The target is a zinc finger CHC2-type domain-containing protein from Acetobacteraceae.

Target sequence: MRPAIPNFATVNRAALPHLEALCARWLGGGRRIGAEWTCGSLQGERGASCKVNLRTARWCEFATGEKGGDPVSLAAAIHRLPQAKAAHRLARMLGLDGEELRHG

Starting minibinder: MSESEDEIDEKLDEVWDNFEEEFDKITEKWKKASGKPGEKEEIKKERAKLKEKFDKDIREVINAAKS

This is the structural model for those sequences.
């Protein structure tokens, strides 16, 4: 396996159906309200100042002024990683291989 | 037959679209803030007002789906 520059669109598309499970894993103090995951911050504690739309992955963090629109950007912000590293980590979690990343 | 769910999704998308436009304007004001007394406090008030509107708009879409 070589370090790859992941196709962000492919990773985002693969991650989106699992977004609620990812939020439950990463932002575990939060909860789902309608189609939105609601928590206090990107650290995942209870609160209301961070929202993630579970259908689209649009997200915002009001205390810091951060926002994004996809699972890769969310993962990058949560884990404080460059987007390429966040995408690679997501791809590994989702079981994507190099063929899927290159074709997509 | 599942168009009420699509309509709810479209309304939520519109709420997010409007929110993101206003959020970007406030972010630009924050980046340009000179540090004068009261300037950042006014920007914080704008952000709080936007959050209240966003929360209200989301809640209204969700509640309309239950009715």

Nothing was measured in the laboratory: all structures and effects on binding here are a model's predictions.

The first mutant, D9E/E20D, swapped acids on the binder's first helix. D9 had formed a salt bridge with R55 in a target loop, while E20 paired with target R58 and lay against target K67. The modelled interface deteriorated, and the binder could not be placed reliably. Charge was conserved, so side-chain length probably mattered at one or both sites.

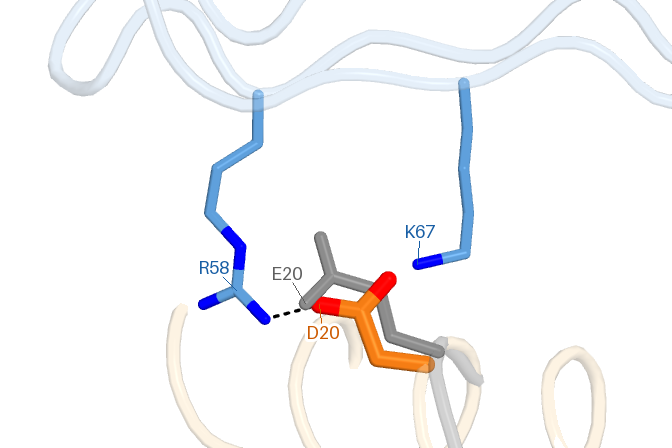
E20D beside target R58 and K67, with the old side chain gray, the new one orange and target residues blue. Each close-up shows one of several predicted models, with close polar atoms joined by dashes; the text counts only contacts that most of the models share.

D13T/D17S replaced first-helix aspartates that had paired with target R55 and R58, respectively. The modelled interface deteriorated sharply. No dependable pose emerged, perhaps because short, neutral hydroxyl groups are poor substitutes for acids opposite arginines.

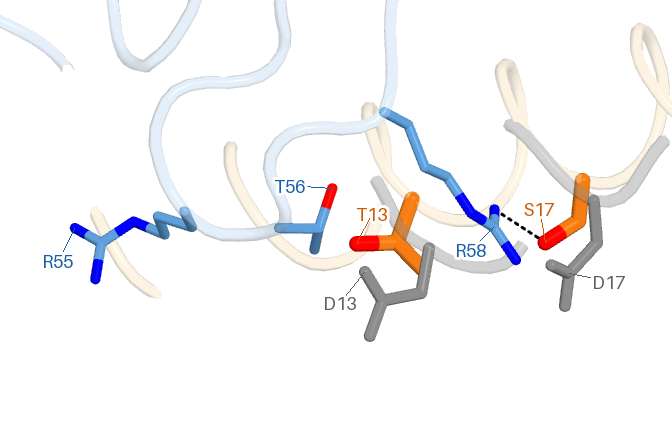
D13T/D17S with target R55, T56 and R58.

In D9K/D24Y, the binder gave up D9's salt bridge to target R55 and, farther along the helix, D24's to target K67. A large deterioration of the modelled interface followed, leaving the binder's position uncertain. The new lysine may have repelled R55, and tyrosine could not balance K67's charge.

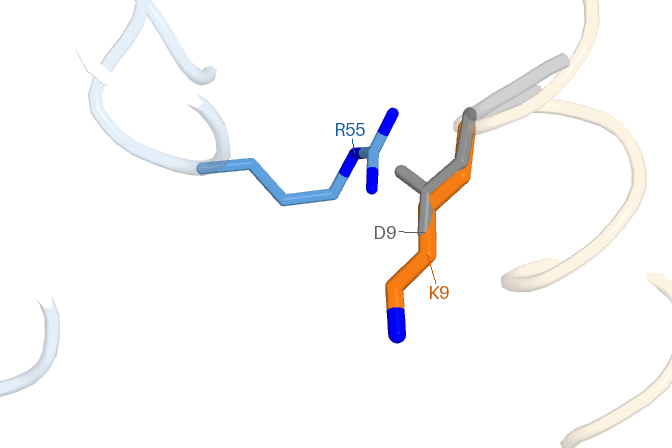
D9K next to target R55.

D13Y/D24Q also changed acidic partners of target R55 and K67. Here too the modelled interface deteriorated greatly, with no trustworthy pose. Lost charge pairing was a plausible cause, though neither mutation was tested alone.

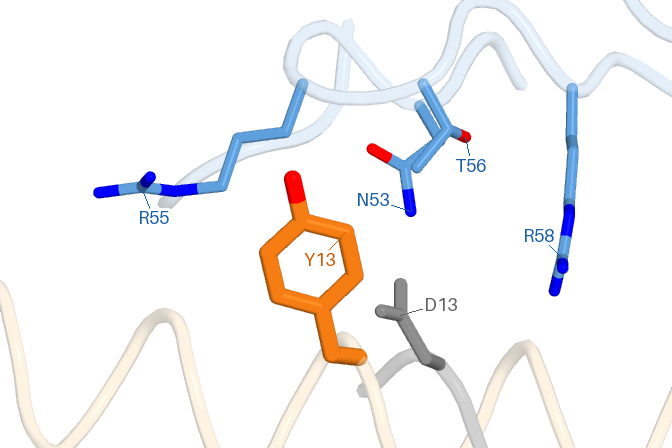
D13Y among target N53, R55, T56 and R58.

F23L/A48E/K51R spanned both helices. Binder F23 had rested on target F62, G65 and K67; on the second helix, binder A48 had no lasting contact and binder K51 lay against target S49 and F62. The modelled interface improved, and this mutant became the parent sequence. L23 kept only K67, E48 stayed free, and R51 retained the lysine's partners. Elsewhere, binder W16 lost target C60, but binder F54 reached target E36, and binder R47 engaged target T64 and hydrogen-bonded to the backbone of A63. That new grip on the loop may explain the gain, which cannot be assigned to any single mutation.

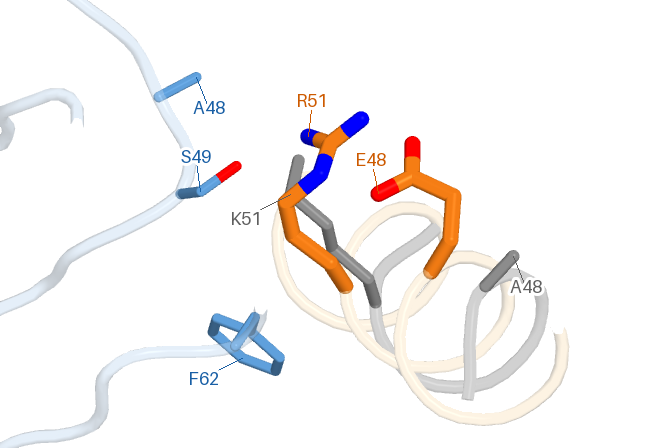
K51R and A48E near target A48, S49 and F62.

E20T/L50V altered the acid facing target R58 and K67, plus a second-helix leucine that grazed target F62. The modelled interface was essentially unchanged, and the parent sequence was kept. T20 hydrogen-bonded to R58 and still touched K67, while V50 remained marginal. Binder W16 picked up target V52, and binder L23 reached F62. Together these contacts may have offset the lost salt bridge.

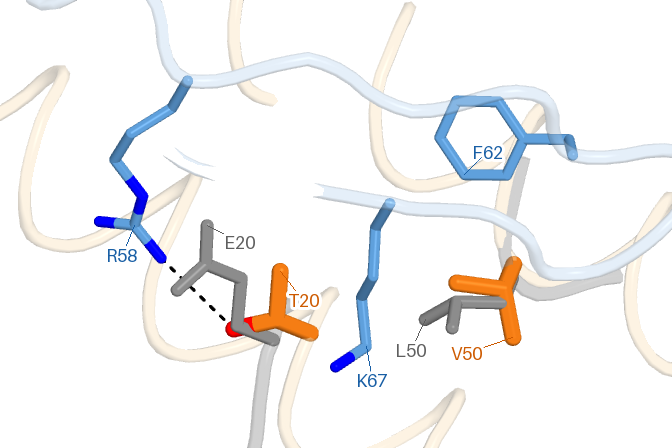
E20T/L50V with target R58, F62 and K67.

K29Y/W30A changed first-helix residues that had no persistent contact with the target. The modelled interface improved, so both mutations joined the parent sequence. Neither new side chain engaged the target, and the contacts did not explain the gain.

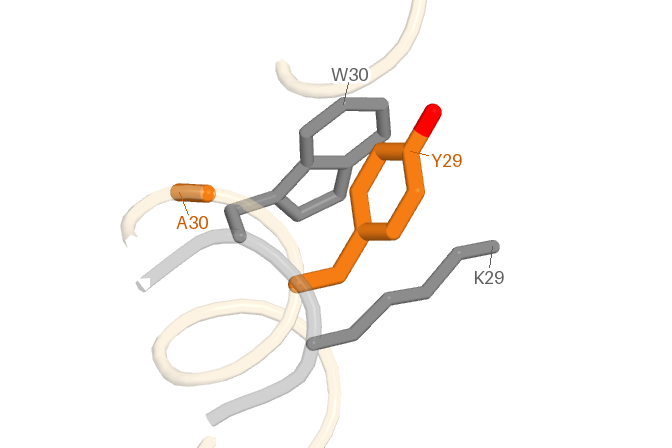
K29Y/W30A, with no target residue near enough to draw.

R47Y/F54W put larger rings on the second helix. R47 had lain along target F62, T64 and G65, hydrogen-bonding to the backbone of A63 and T64; F54 had touched target E36, K51 and F62. The result was a marked deterioration of the modelled interface. Y47 kept the packing without the hydrogen bonds, W54 lost E36, and binder F19 left target C60 and F62. New contacts from binder L23 to F62 and binder R51 to target A48 evidently did not compensate. Both the missing backbone bonds and crowding by tryptophan could have contributed.

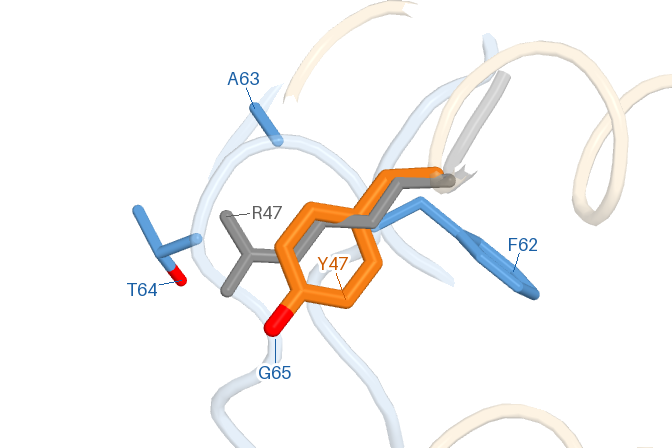
R47Y beside target F62, A63, T64 and G65.

D17A/D55S removed an acid from each helix: D17 had paired with target R58, and D55 with target K51. The modelled interface deteriorated severely, and no pose could be trusted. Small neutral side chains presumably left these basic strand residues less well compensated.

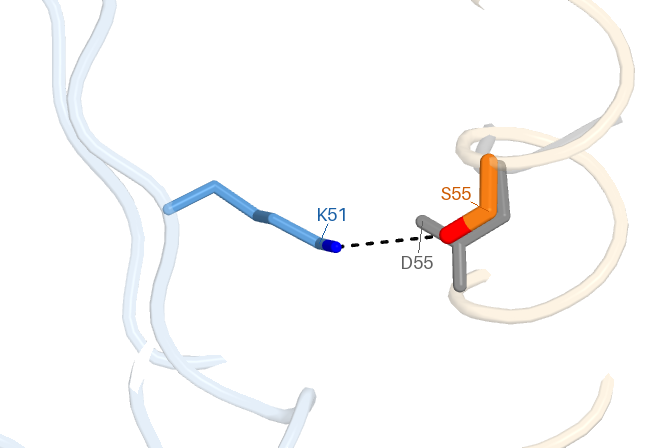
D55S opposite target K51.

D9Q/W16E changed a partner of target R55 and the first helix's broadly engaged tryptophan. W16 had hydrogen-bonded to target E36 and also covered K51, N53, R58 and W59. Again the modelled interface deteriorated steeply, without a reliable placement. Glutamate could hardly replace the ring's flat surface and may have repelled E36, although Q9 could share the blame.

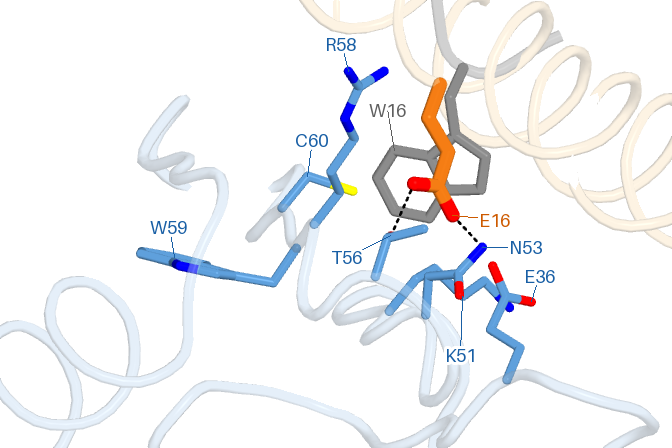
W16E amid target E36, K51, N53, T56, R58, W59 and C60.

D9I/R47Q replaced the aspartate at target R55 and the arginine holding the target's F62–T64 loop. The modelled interface suffered a major deterioration, and the pose was unresolved. Isoleucine's side chain cannot hydrogen-bond, and glutamine may have been too short to reach the loop's backbone.

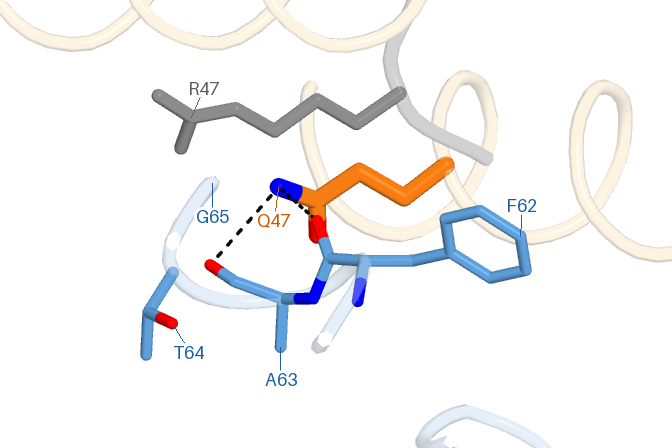
R47Q with target F62, A63, T64 and G65.

D24E/L50A lengthened the acid paired with target K67 and trimmed the leucine at the edge of target F62. The modelled interface deteriorated substantially. Yet E24 kept the salt bridge and A50 still brushed F62, so the contacts offered no clear explanation.

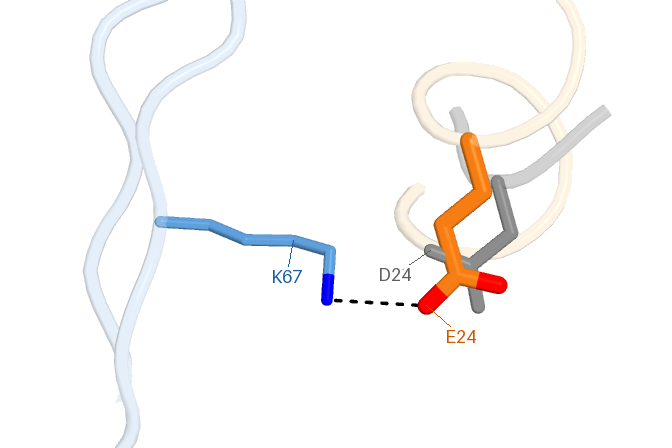
D24E beside target K67.

R51Q/F54W altered second-helix residues that both touched target F62; R51 had also met target S49, and F54 target E36 and K51. A pronounced deterioration of the modelled interface resulted. Q51 hydrogen-bonded to S49 and the backbone of target A48, and W54 kept the old partners. However, binder L23 lost target K67, and binder F19 lost target C60 and F62. F19 came away in both mutants carrying W54, suggesting that the bigger ring disturbed neighbouring packing.

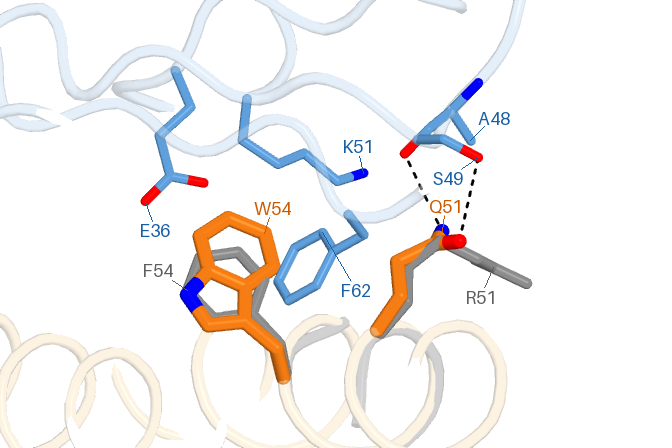
R51Q/F54W with target E36, A48, S49, K51 and F62.

L12V/D55A shortened a first-helix leucine that skimmed target A35 and removed the acid paired with target K51. The modelled interface deteriorated. V12 only grazed target N53, and A55 made no lasting contact. Since position 12 was peripheral either way, the lost salt bridge seemed the likelier cause.

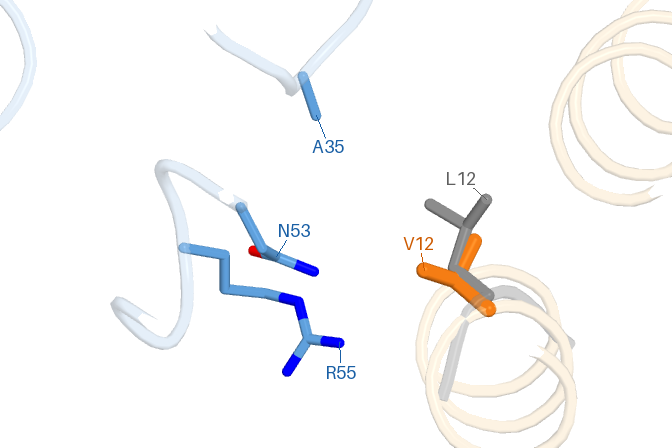
L12V near target A35, N53 and R55.

W16Q/L23K put polar side chains in place of the tryptophan spread over the target's strands and the leucine against target G65 and K67. The modelled interface deteriorated heavily, yielding no credible pose. Glutamine, like glutamate earlier, lacked the ring's packing surface, and K23 may have been repelled by K67.

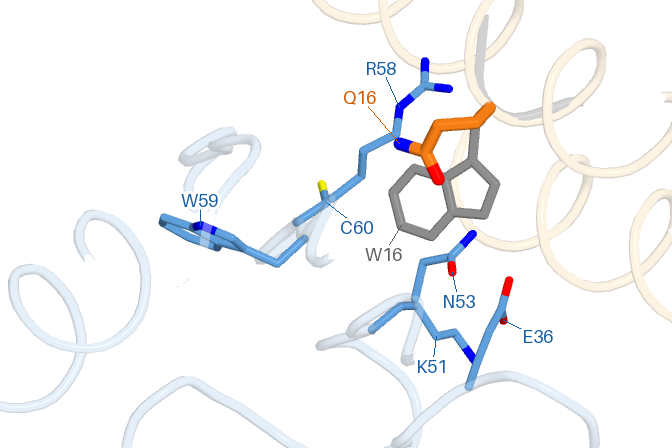
W16Q, laid onto the parent sequence's pose, with target E36, K51, N53, R58, W59 and C60.

D17Y/E20L/L50I replaced the acids paired with target R58, along with the leucine bordering target F62. The modelled interface deteriorated by a wide margin. Y17 scarcely reached R58, L20 packed on target R58, C60 and K67, and I50 settled on F62. Binder W16 gained target V52 and C60, while binder F19 lost C60 and binder L23 lost K67. Added packing apparently could not replace polar partners for R58, which the tolerated E20T had preserved.

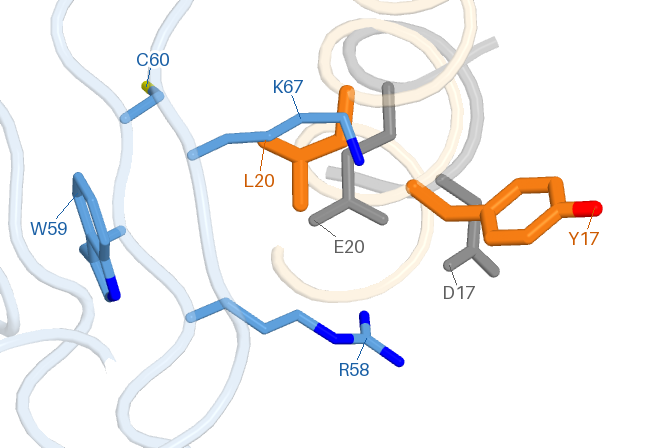
E20L and D17Y with target R58, W59, C60 and K67.

D9N/F19T changed the aspartate paired with target R55 and a first-helix phenylalanine resting on target C60 and F62. The modelled interface improved greatly, and the mutant became the parent sequence. N9 packed on R55 and hydrogen-bonded to it, including through the backbone. T19 kept F62, binder W16 regained C60, and binder R51 reached target A48. Asparagine preserves aspartate's size and polarity, unlike the other replacements tried there, so shape may have mattered more than charge. The smaller T19 may also have let W16 settle, but the mutations' contributions were not separated.

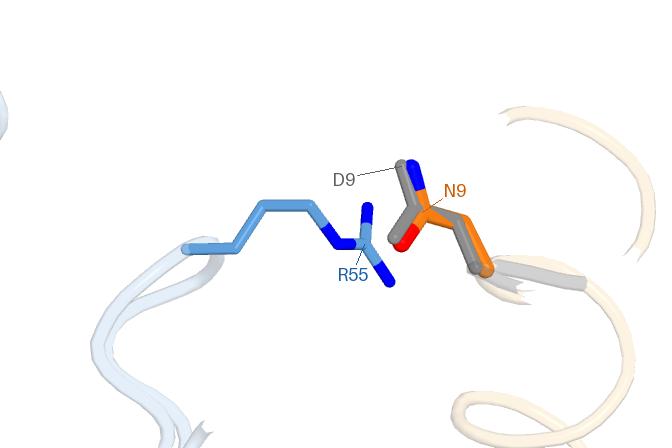
D9N beside target R55.

This mutant was the best overall, carrying D9N/F19T/F23L/K29Y/W30A/A48E/K51R, and its modelled interface was confidently placed and much improved over the start.

Final sequence: MSESEDEINEKLDEVWDNTEEELDKITEYAKKASGKPGEKEEIKKEREKLREKFDKDIREVINAAKS

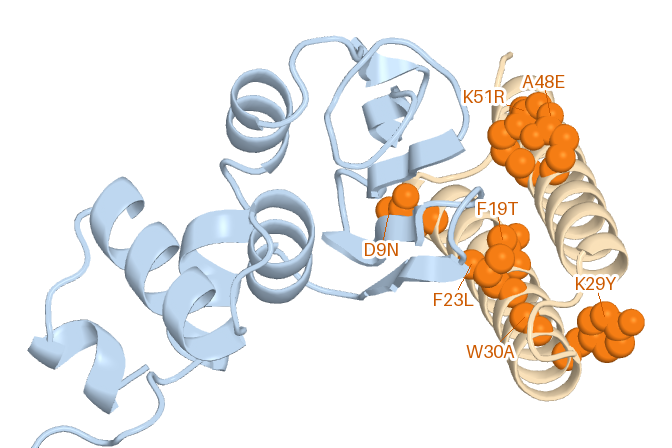
The final complex, with the target pale blue, the binder pale orange and side chains differing from the start as orange spheres.

For this target, the predictions favor a binder that surrounds a packed centre with partners for basic residues. That means aspartates at binder positions 13, 17, 24 and 55, facing target R55, R58, K67 and K51, respectively. Position 9 suits a short polar side chain, with asparagine in the best design, and position 20 suits glutamate or possibly threonine. In the centre, the predictions favor W16 across the target's strands, F54 against target K51 and F62, and R47 bonded to the target's loop backbone. T19, L50 and R51 complete the packing around target F62, and L23 lies on target G65 and K67, so positions 19 and 23 need not be aromatic.

The predictions argue against neutralizing those aspartates, placing lysine opposite the target's basic residues, replacing W16 or R47, enlarging F54, or assuming that exchanging aspartate and glutamate is harmless. Because every mutant combined mutations, these preferences remain inferences about individual positions.